A leucine on a loop, lying beside a β-strand and surrounded by nanobody side chains, marks this site on a MaoC-like domain-containing protein from an unclassified Sporosarcina. All structures and binding outcomes described here come from computation, not measurement.

Target sequence: MIAFASRYDPQDIHMNEQKEKNGPFKGIIASGLLTLGIATKLGIELRSMTENFICGVGCDDVRFLQPVYPSDMLTAHIEVVECTPHSQKNDRGFVSFSYKVKNQRGKVVLTFRLTGLHERDQSLLHA

Starting nanobody (VHH): DVQLQASGGGSVQAGGSLRLSCVASQNISRFKVMGWYRQVPGSQRERVALINSHAILYAGSVEGRFTISRDNAKNSIYLQMNNLKPEDSAVYYCRAVSYYSYWGQGTQVTVSS

Computed backbone of the complex, before any changes:
């Protein structure tokens, strides 16, 4: 947590354990950017088993709903919510995933929508 | 050698529920991914739900109606299937992935209107 914050999100609420011990969260909390990065990592193995990933296209509707502490155990709950063809290339399309990230107490700490560009299986187009 | 035994299929009316079970012959913590797939005759198997120790993924077609779960103590995964529709009728297969991919025997689910 602190190493990431020192490089990408250097704020006392993410780095200064002594100051934040008496702060509103009673300790340091994870950067929202770090939590988002962890959440995408949690889903990589499962998403790779759906279609061949090419690249990330967008991340939408990001909401940080609960603080995340250093000892929290996070689980990603993912649903495929949209598949759309590429407007110009028939061999690829966009897949959107709805994420709900829960901590070990079942609380939703983060929600977002992740859209990626994926290879499409075109075998169904041949007769 | 890994063996997967799927059960819990059957016939129900639309709107009904079924719970599928898949029991592995080995400790399921060794698998990278486990999950459920389904197949109707003449089509490819489709992914229904995937699970590992830190993530769950559902196909969009299940629309929040299904819940996958894991019980390490029983070496099992489950699929709770609620508000079943006729289009959910298929043979359901469980899968476990490590270095190799292992498939269970199918269990038939039939949903009548």
């Amino acid at each position: 947590m602190i190493a990431f914050a020192s490089r990408y999100d250097p704020q006392d609420i993410h780095m200064n354990e002594q100051k934040e011990k008496n702060g509103p969260f009673k300790g340091i909390i994870a950067s929202g950017l770090l939590t988002l990065g962890i959440a995408t990592k949690l889903g990589i193995e499962l998403r790779s088993m759906t279609e061949n990933f090419i690249c990330g296209v967008g991340c939408d509707d990001v909401r940080f709903l609960q603080p995340v502490y250093p000892s929290d155990m996070l689980t990603a709950h993912i649903e495929v919510v949209e598949c759309t063809p590429h407007s110009q290339k028939n061999d690829r399309g966009f897949v959107s995933f709805s994420y709900k990230v829960k901590n070990q107490r079942g609380k939703v700490v983060l929600t977002f929508r992740l859209t990626g560009l994926h290879e499409r299986d075109q075998s169904l187009l041949h007769a | 050698d890994v063996q997967l035994q799927a059960s819990g299929g059957g016939s129900v009316q639309a709107g009904g529920s079924l719970r599928l079970s898949c029991v592995a012959s080995q400790n399921i913590s060794r698998f990278k991914v486990m999950g459920w797939y389904r197949q109707v005759p003449g089509s490819q198997r489709e992914r229904v739900a995937l699970i590992n120790s830190h993530a769950i993924l559902y196909a969009g077609s299940v629309e929040g109606r299904f819940t996958i779960s894991r019980d390490n103590a029983k070496n099992s995964i489950y699929l709770q299937m609620n508000n079943l529709k006729p289009e959910d009728s298929a043979v359901y297969y469980c899968r476990a992935v490590s270095y190799y991919s292992y498939w269970g025997q199918g269990t038939q689910v039939t949903v009548s209107s």

Numbering is sequential along each chain and follows no antibody scheme. The leucine is target L46, initially contacted by binder V33 in CDR1 and L50, N52, A55 and L57 in CDR2. The binder backbone from positions 54 to 60 pairs with the target strand at A76, I78 and V80. Each step makes substitutions in the baseline, the best binder so far.

## Step 1

A to S at position 55 and A to D at position 59, both in CDR2, are predicted to be neutral and are not kept. S55 retains target L46, reaches A76 and hydrogen-bonds to the L42 backbone. D59, like the alanine, only grazes target V80. Binder E63 approaches the like-charged target E79, possibly offsetting any gain.

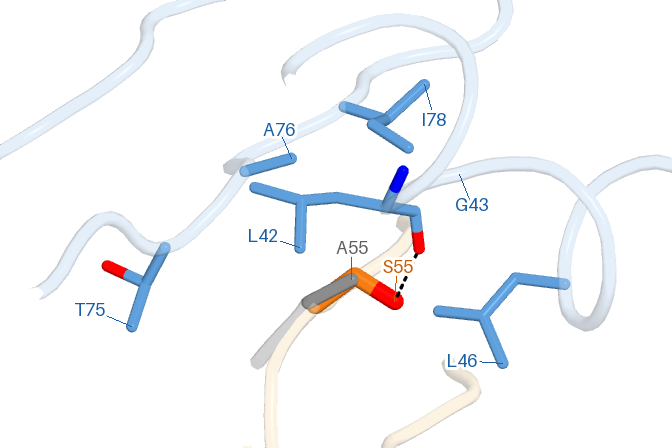
A to S at position 55 near target L42, L46 and A76, with the old side chain gray, the new orange and the target blue. Throughout, dashed lines are the polar contacts of just the one model drawn; only those that persist from model to model count as bonds in the text.

## Step 2

With N to L at position 52, L to R at 57 and R to S at 95 (CDR3), predicted affinity is far lower. No reliable complex emerges. L57 lies among target L46, I78 and F97, a hydrophobic patch probably unsuited to arginine, and L52 cannot reproduce asparagine's side-chain hydrogen bonding near target E45.

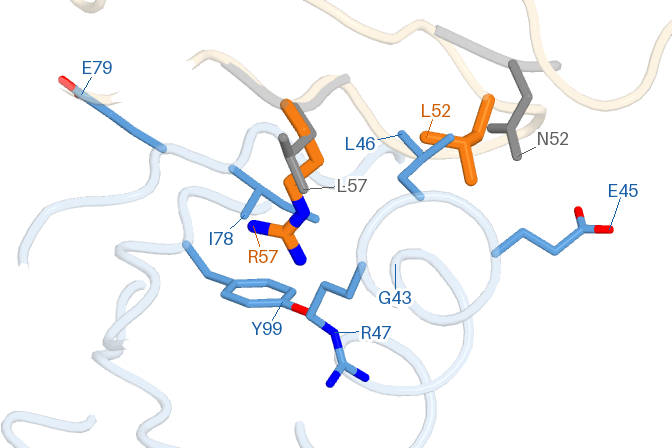
Substitutions to R57 and L52, overlaid on the baseline pose near target E45, L46 and I78.

## Step 3

V to A at position 33 and L to E at position 50 are predicted to be beneficial and enter the baseline. Both positions still touch target L46, but E50 adds hydrogen bonds to target S48 and the backbone of R47 and S48, which a leucine side chain cannot make. The pose shifts, and the binder's own framework R47 forms a salt bridge with target E51. The smaller A33 may allow this rearrangement.

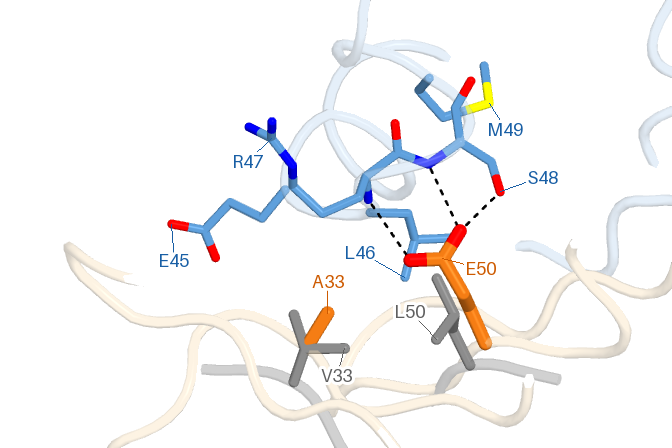
Substitutions to E50 and A33 beside target L46, R47 and S48.

## Step 4

A variant with K to H at position 32 (CDR1), A to K at 55 and V to Y at 97 (CDR3) is predicted to bind much more weakly. Its placement is uncertain. In the baseline, K32 touches target E45, V97 touches target R47, and A55 sits against target L46 and A76, where a long, charged lysine may not fit.

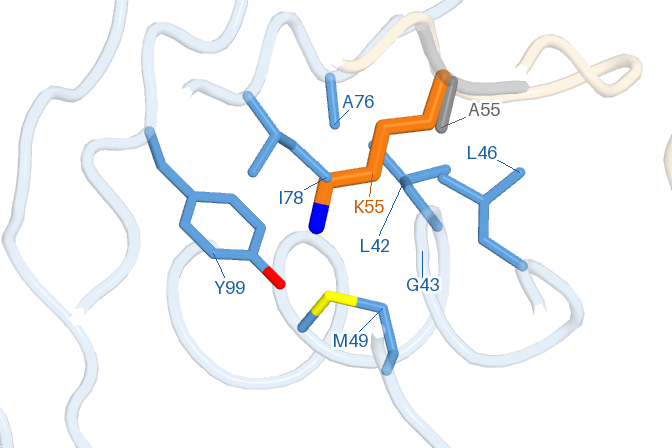
A to K at position 55, overlaid on the baseline pose near target L42, L46 and A76.

## Step 5

N to R at position 52, I to L at 56 and V to Y at 97 are predicted to be strongly deleterious. Without a dependable structure, the cause is unclear. Leucine could in principle preserve the backbone bonds of I56 to target A76 and I78, so crowding by R52 at target L46 or Y97 at target R47 seems more likely.

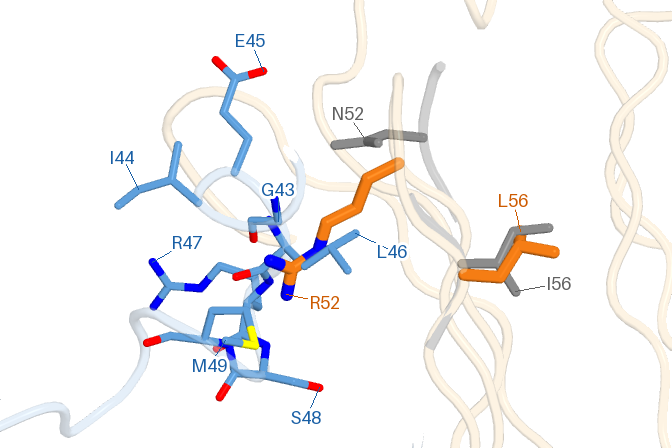
Substitutions to R52 and L56, overlaid on the baseline pose near target E45, L46 and R47.

## Step 6

Predicted affinity is higher with H to N at position 54 and Y to I at position 58, and both are carried forward. N54 keeps the histidine's contacts with target L42 and A76. I58 preserves backbone pairing with target I78 and V80 and newly rests against E79. Its β-branched side chain favors strand geometry, which may help, although neither substitution is tested alone.

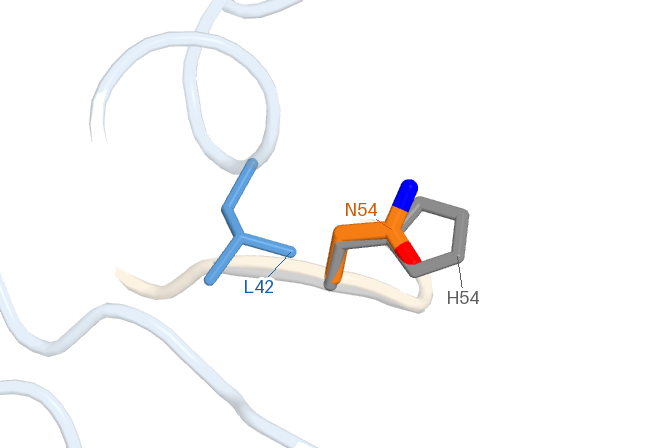
H to N at position 54 beside target L42.

## Step 7

S to D at position 29, S to T at 98 and S to D at 101 leave predicted affinity about unchanged, so the baseline stands. Positions 29 (CDR1) and 98 (CDR3) lack stable target contacts before and after. D101 in CDR3 gains a salt bridge to target R47, but binder R47 loses its bridge to target E51, perhaps an even trade.

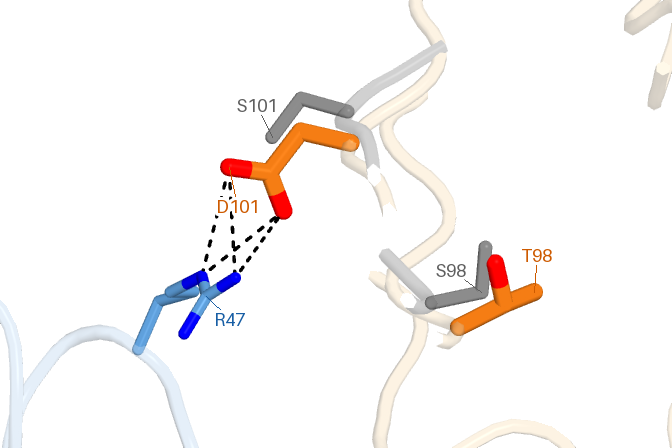
Substitutions to D101 and T98 near target R47.

## Step 8

Together, N to I at position 52, I to Y at 58 and R to Y at 95 are predicted to be highly deleterious. The complex cannot be modelled with confidence. Earlier baselines accommodate Y58, which points toward the other substitutions: I52 puts a branched side chain beside target L46, and Y95 cannot form the arginine's salt bridge to target E51.

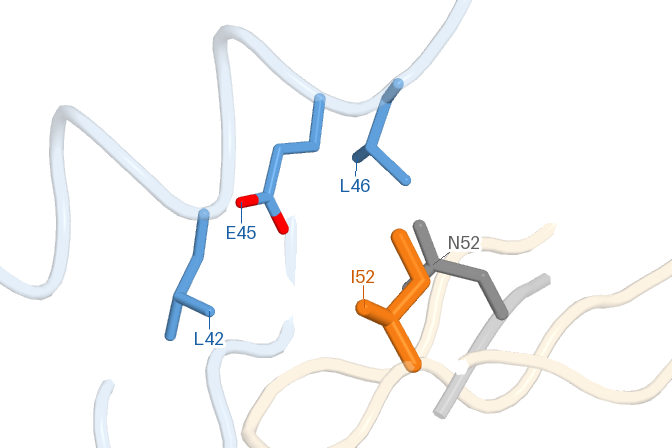
N to I at position 52 near target L42, E45 and L46.

## Step 9

L to F at position 57 with I to E at position 58 gives far lower predicted affinity. F57 still meets target I78, V80 and F97 but loses L46. E58 no longer rests on target E79, and both it and binder G60 lose their backbone bonds to target V80. Charge repulsion from E79, or the larger ring, may peel the strands apart.

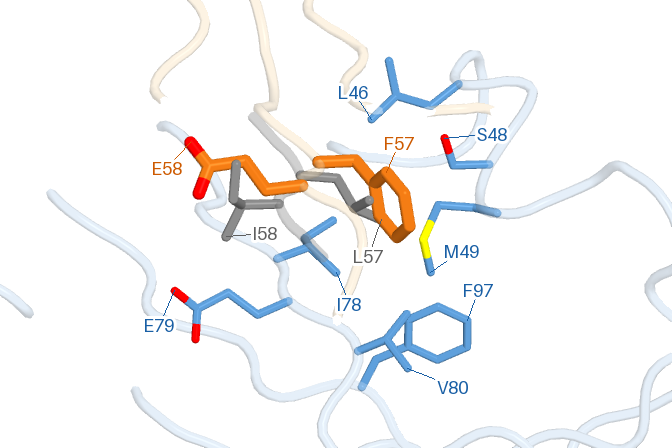
Substitutions to F57 and E58 among target L46, I78, E79, V80 and F97.

## Step 10

After V to A at position 97, S to T at 98 and S to D at 101, the nanobody is predicted to bind more tightly and becomes the baseline. CDR3 gathers around target R47: A97 stays against it, R95 joins in, the T98 backbone gains a hydrogen bond and D101 a salt bridge. Step 7 has T98 and D101 without predicted benefit, suggesting that the smaller A97 lets the loop settle, although that variant also carries D29.

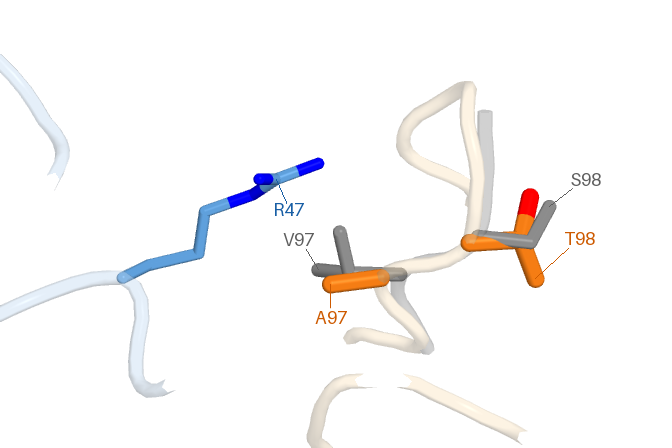
Substitutions to A97 and T98 beside target R47.

## Step 11

A to P at position 55 and D to E at position 101 lower predicted affinity sharply. No trustworthy pose is available. A55 touches target L46 between strand-pairing residues, where proline may distort the backbone. E101 keeps the charge that pairs with target R47, though its extra length could matter.

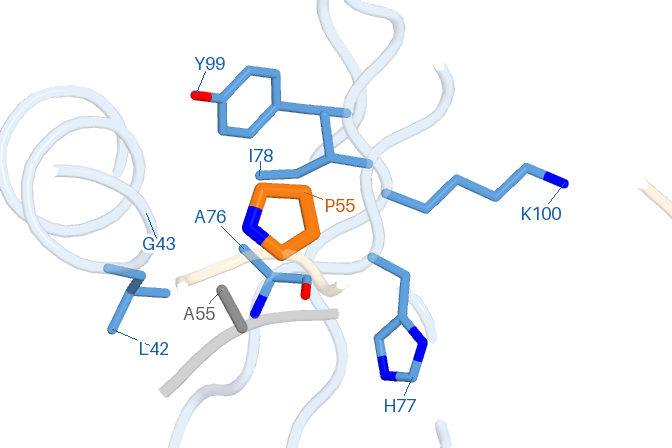
A to P at position 55, overlaid on the baseline pose near target L42, A76 and I78.

## Step 12

Combining A to F at position 59, R to S at 95 and Y to W at 100 is predicted to be strongly deleterious. F59 gains contact with target V80 and L124, while position 100 has little contact either way. S95 gives up the salt bridge to target E51 and packing against target R47, and binder T98 loses its hydrogen bond. These CDR3 losses plausibly outweigh the added hydrophobic contact.

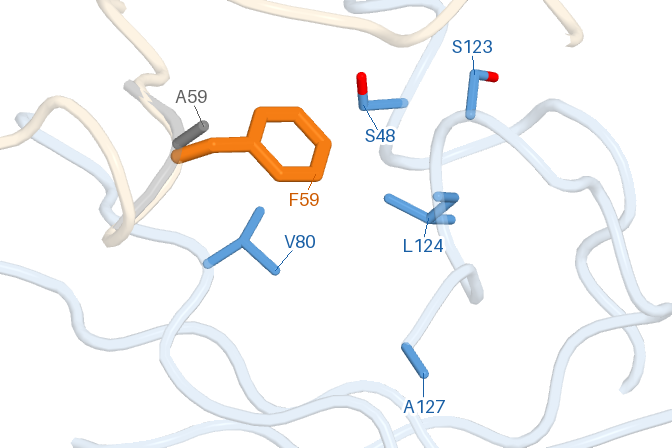
A to F at position 59 near target V80, L124 and A127.

## Step 13

The design with A to I at position 55 and T to W at position 98 is predicted to bind far more weakly. Its binding geometry is unresolved. Isoleucine may be too bulky beside target L46, consistent with the tolerance of small serine there. Tryptophan could also displace the backbone that bonds to target R47.

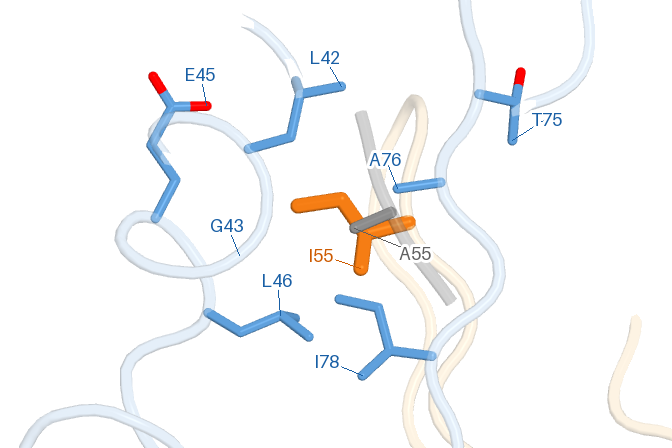
A to I at position 55 among target L42, L46 and A76.

## Step 14

Predicted affinity is lower with R to P at position 95 and A to Y at position 97. P95 loses the arginine's contacts with target R47 and E51. Y97 still touches target R47, but the T98 hydrogen bond disappears, suggesting that proline or the large ring reshapes CDR3.

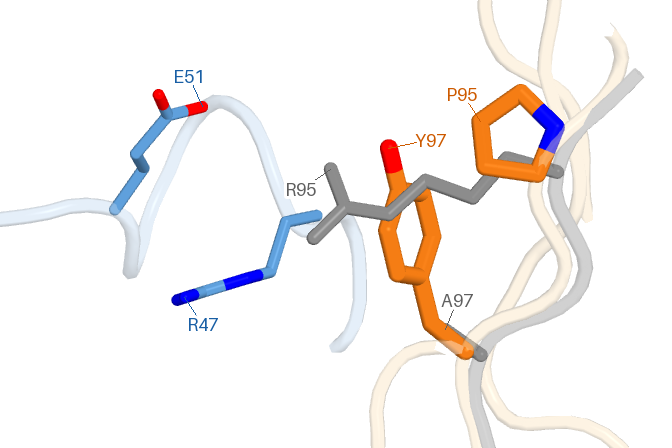
Substitutions to P95 and Y97 near target R47 and E51.

## Step 15

T to Q at position 98, Y to Q at 99 and D to W at 101 are predicted to be deleterious. Q98 preserves the backbone bond to target R47, and position 99 is marginal to the interface. W101 exchanges a salt bridge for packing against target R47, S48 and E51, while binder R47 loses its bridge to E51. Added surface apparently fails to replace the charge pairs.

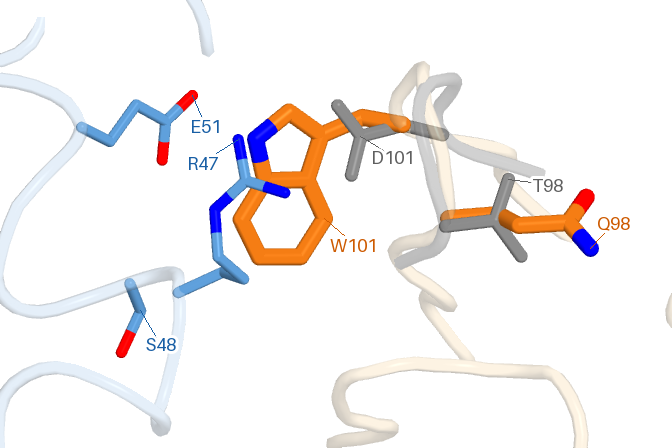
Substitutions to W101 and Q98 beside target R47, S48 and E51.

## Step 16

With K to L at position 32 and L to G at position 57, binding is predicted to be much weaker. No convincing complex forms in the model. L32 cannot keep the lysine's salt bridge to target E45, and glycine presumably leaves the patch around target L46, I78 and F97 unfilled while loosening the binder strand.

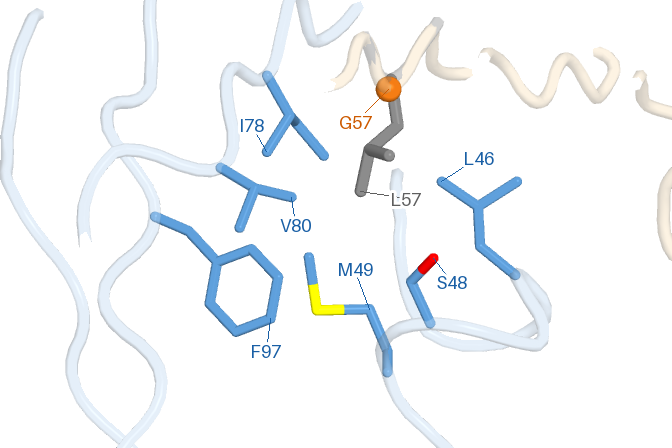
L to G at position 57, overlaid on the baseline pose near target L46, I78 and F97.

## Step 17

I to F at position 58 and D to R at position 101 yield much lower predicted affinity. F58 maintains strand pairing but loses side-chain contact with target E79. R101 pairs with target E51 instead of target R47, and binder R47 loses its own bridge to E51, suggesting competition for the same carboxylate.

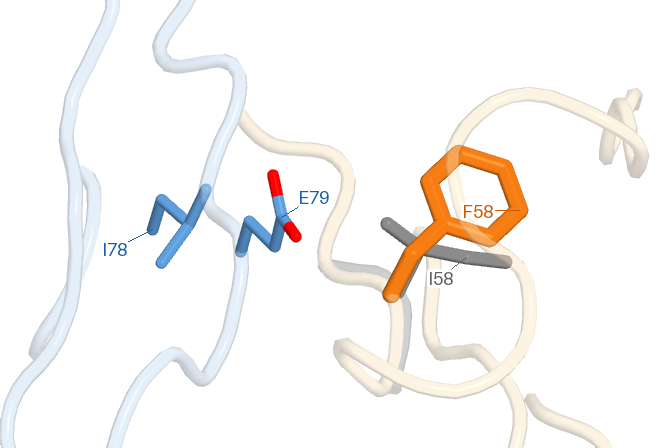
I to F at position 58 beside target I78 and E79.

## Step 18

A to V at position 97 plus D to N at position 101 is predicted to weaken binding. Uncharged N101 loses the salt bridge and only brushes target R47. V97 still contacts that arginine, but the T98 backbone bond is absent, as in step 7, supporting the idea that valine holds the loop away.

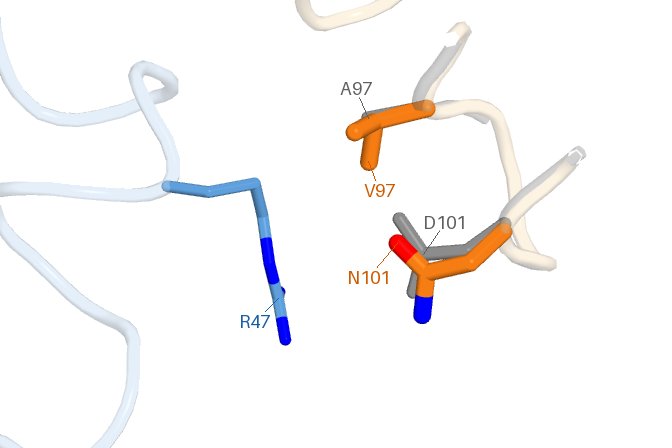
Substitutions to V97 and N101 near target R47.

## Step 19

Predicted affinity is far lower after L to Y at position 57 and D to N at position 101. The variant cannot be placed reliably. N101 removes the charge facing target R47, but step 18 shares it and suffers less. This suggests that tyrosine's bulk and hydroxyl fit poorly among target L46, I78, V80 and F97.

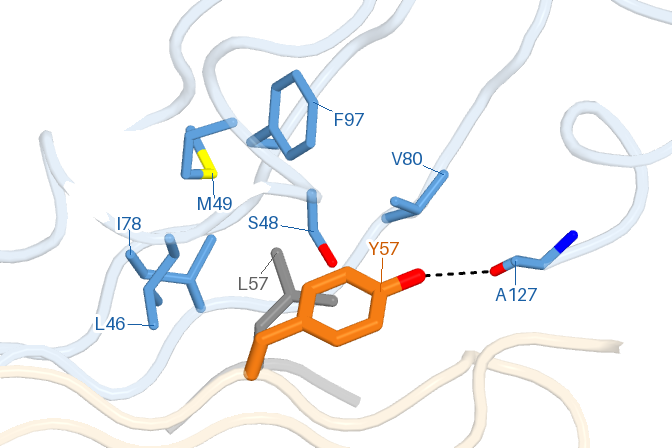
L to Y at position 57 among target L46, I78, V80 and F97.

## The resulting design

The best design comes from step 10 and is predicted to bind far more tightly than the start. It carries A33 and E50 from step 3, N54 and I58 from step 6, and A97, T98 and D101 from step 10.

Final sequence: DVQLQASGGGSVQAGGSLRLSCVASQNISRFKAMGWYRQVPGSQRERVAEINSNAILIAGSVEGRFTISRDNAKNSIYLQMNNLKPEDSAVYYCRAATYYDYWGQGTQVTVSS

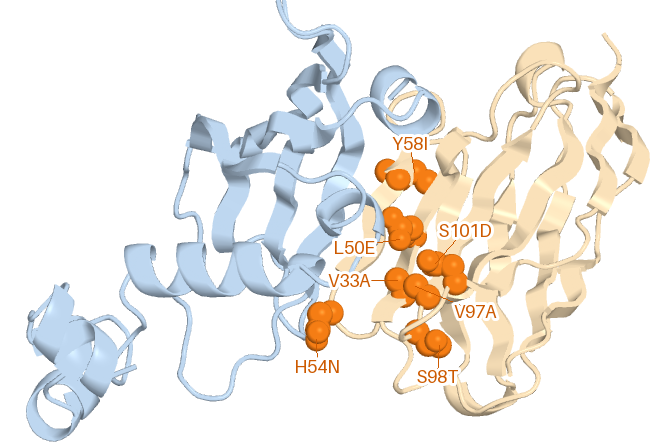
The final complex, with the target pale blue, the binder pale orange and side chains that differ from the start as orange spheres.

The predictions favor a binder whose backbone at positions 54, 56, 58 and 60 pairs with target A76, I78 and V80, with leucine at 57 filling the hydrophobic patch and isoleucine at 58 against target E79. Around target L46, they favor small residues at 33 and 55, asparagine at 52, and a glutamate at 50 that accepts hydrogen bonds from target R47 and S48. The target R47 side chain is best met by a small residue at 97, the backbone at 98 and aspartate at 101. Binder K32 complements target E45, and binder R47 and R95 complement target E51.

Because substitutions are tested in groups, these preferences remain inferences. The predictions disfavor bulk or proline at 55, aromatic, charged or absent side chains at 57, an acid at 58, and changes at 95 or 101 that sacrifice the existing salt bridges.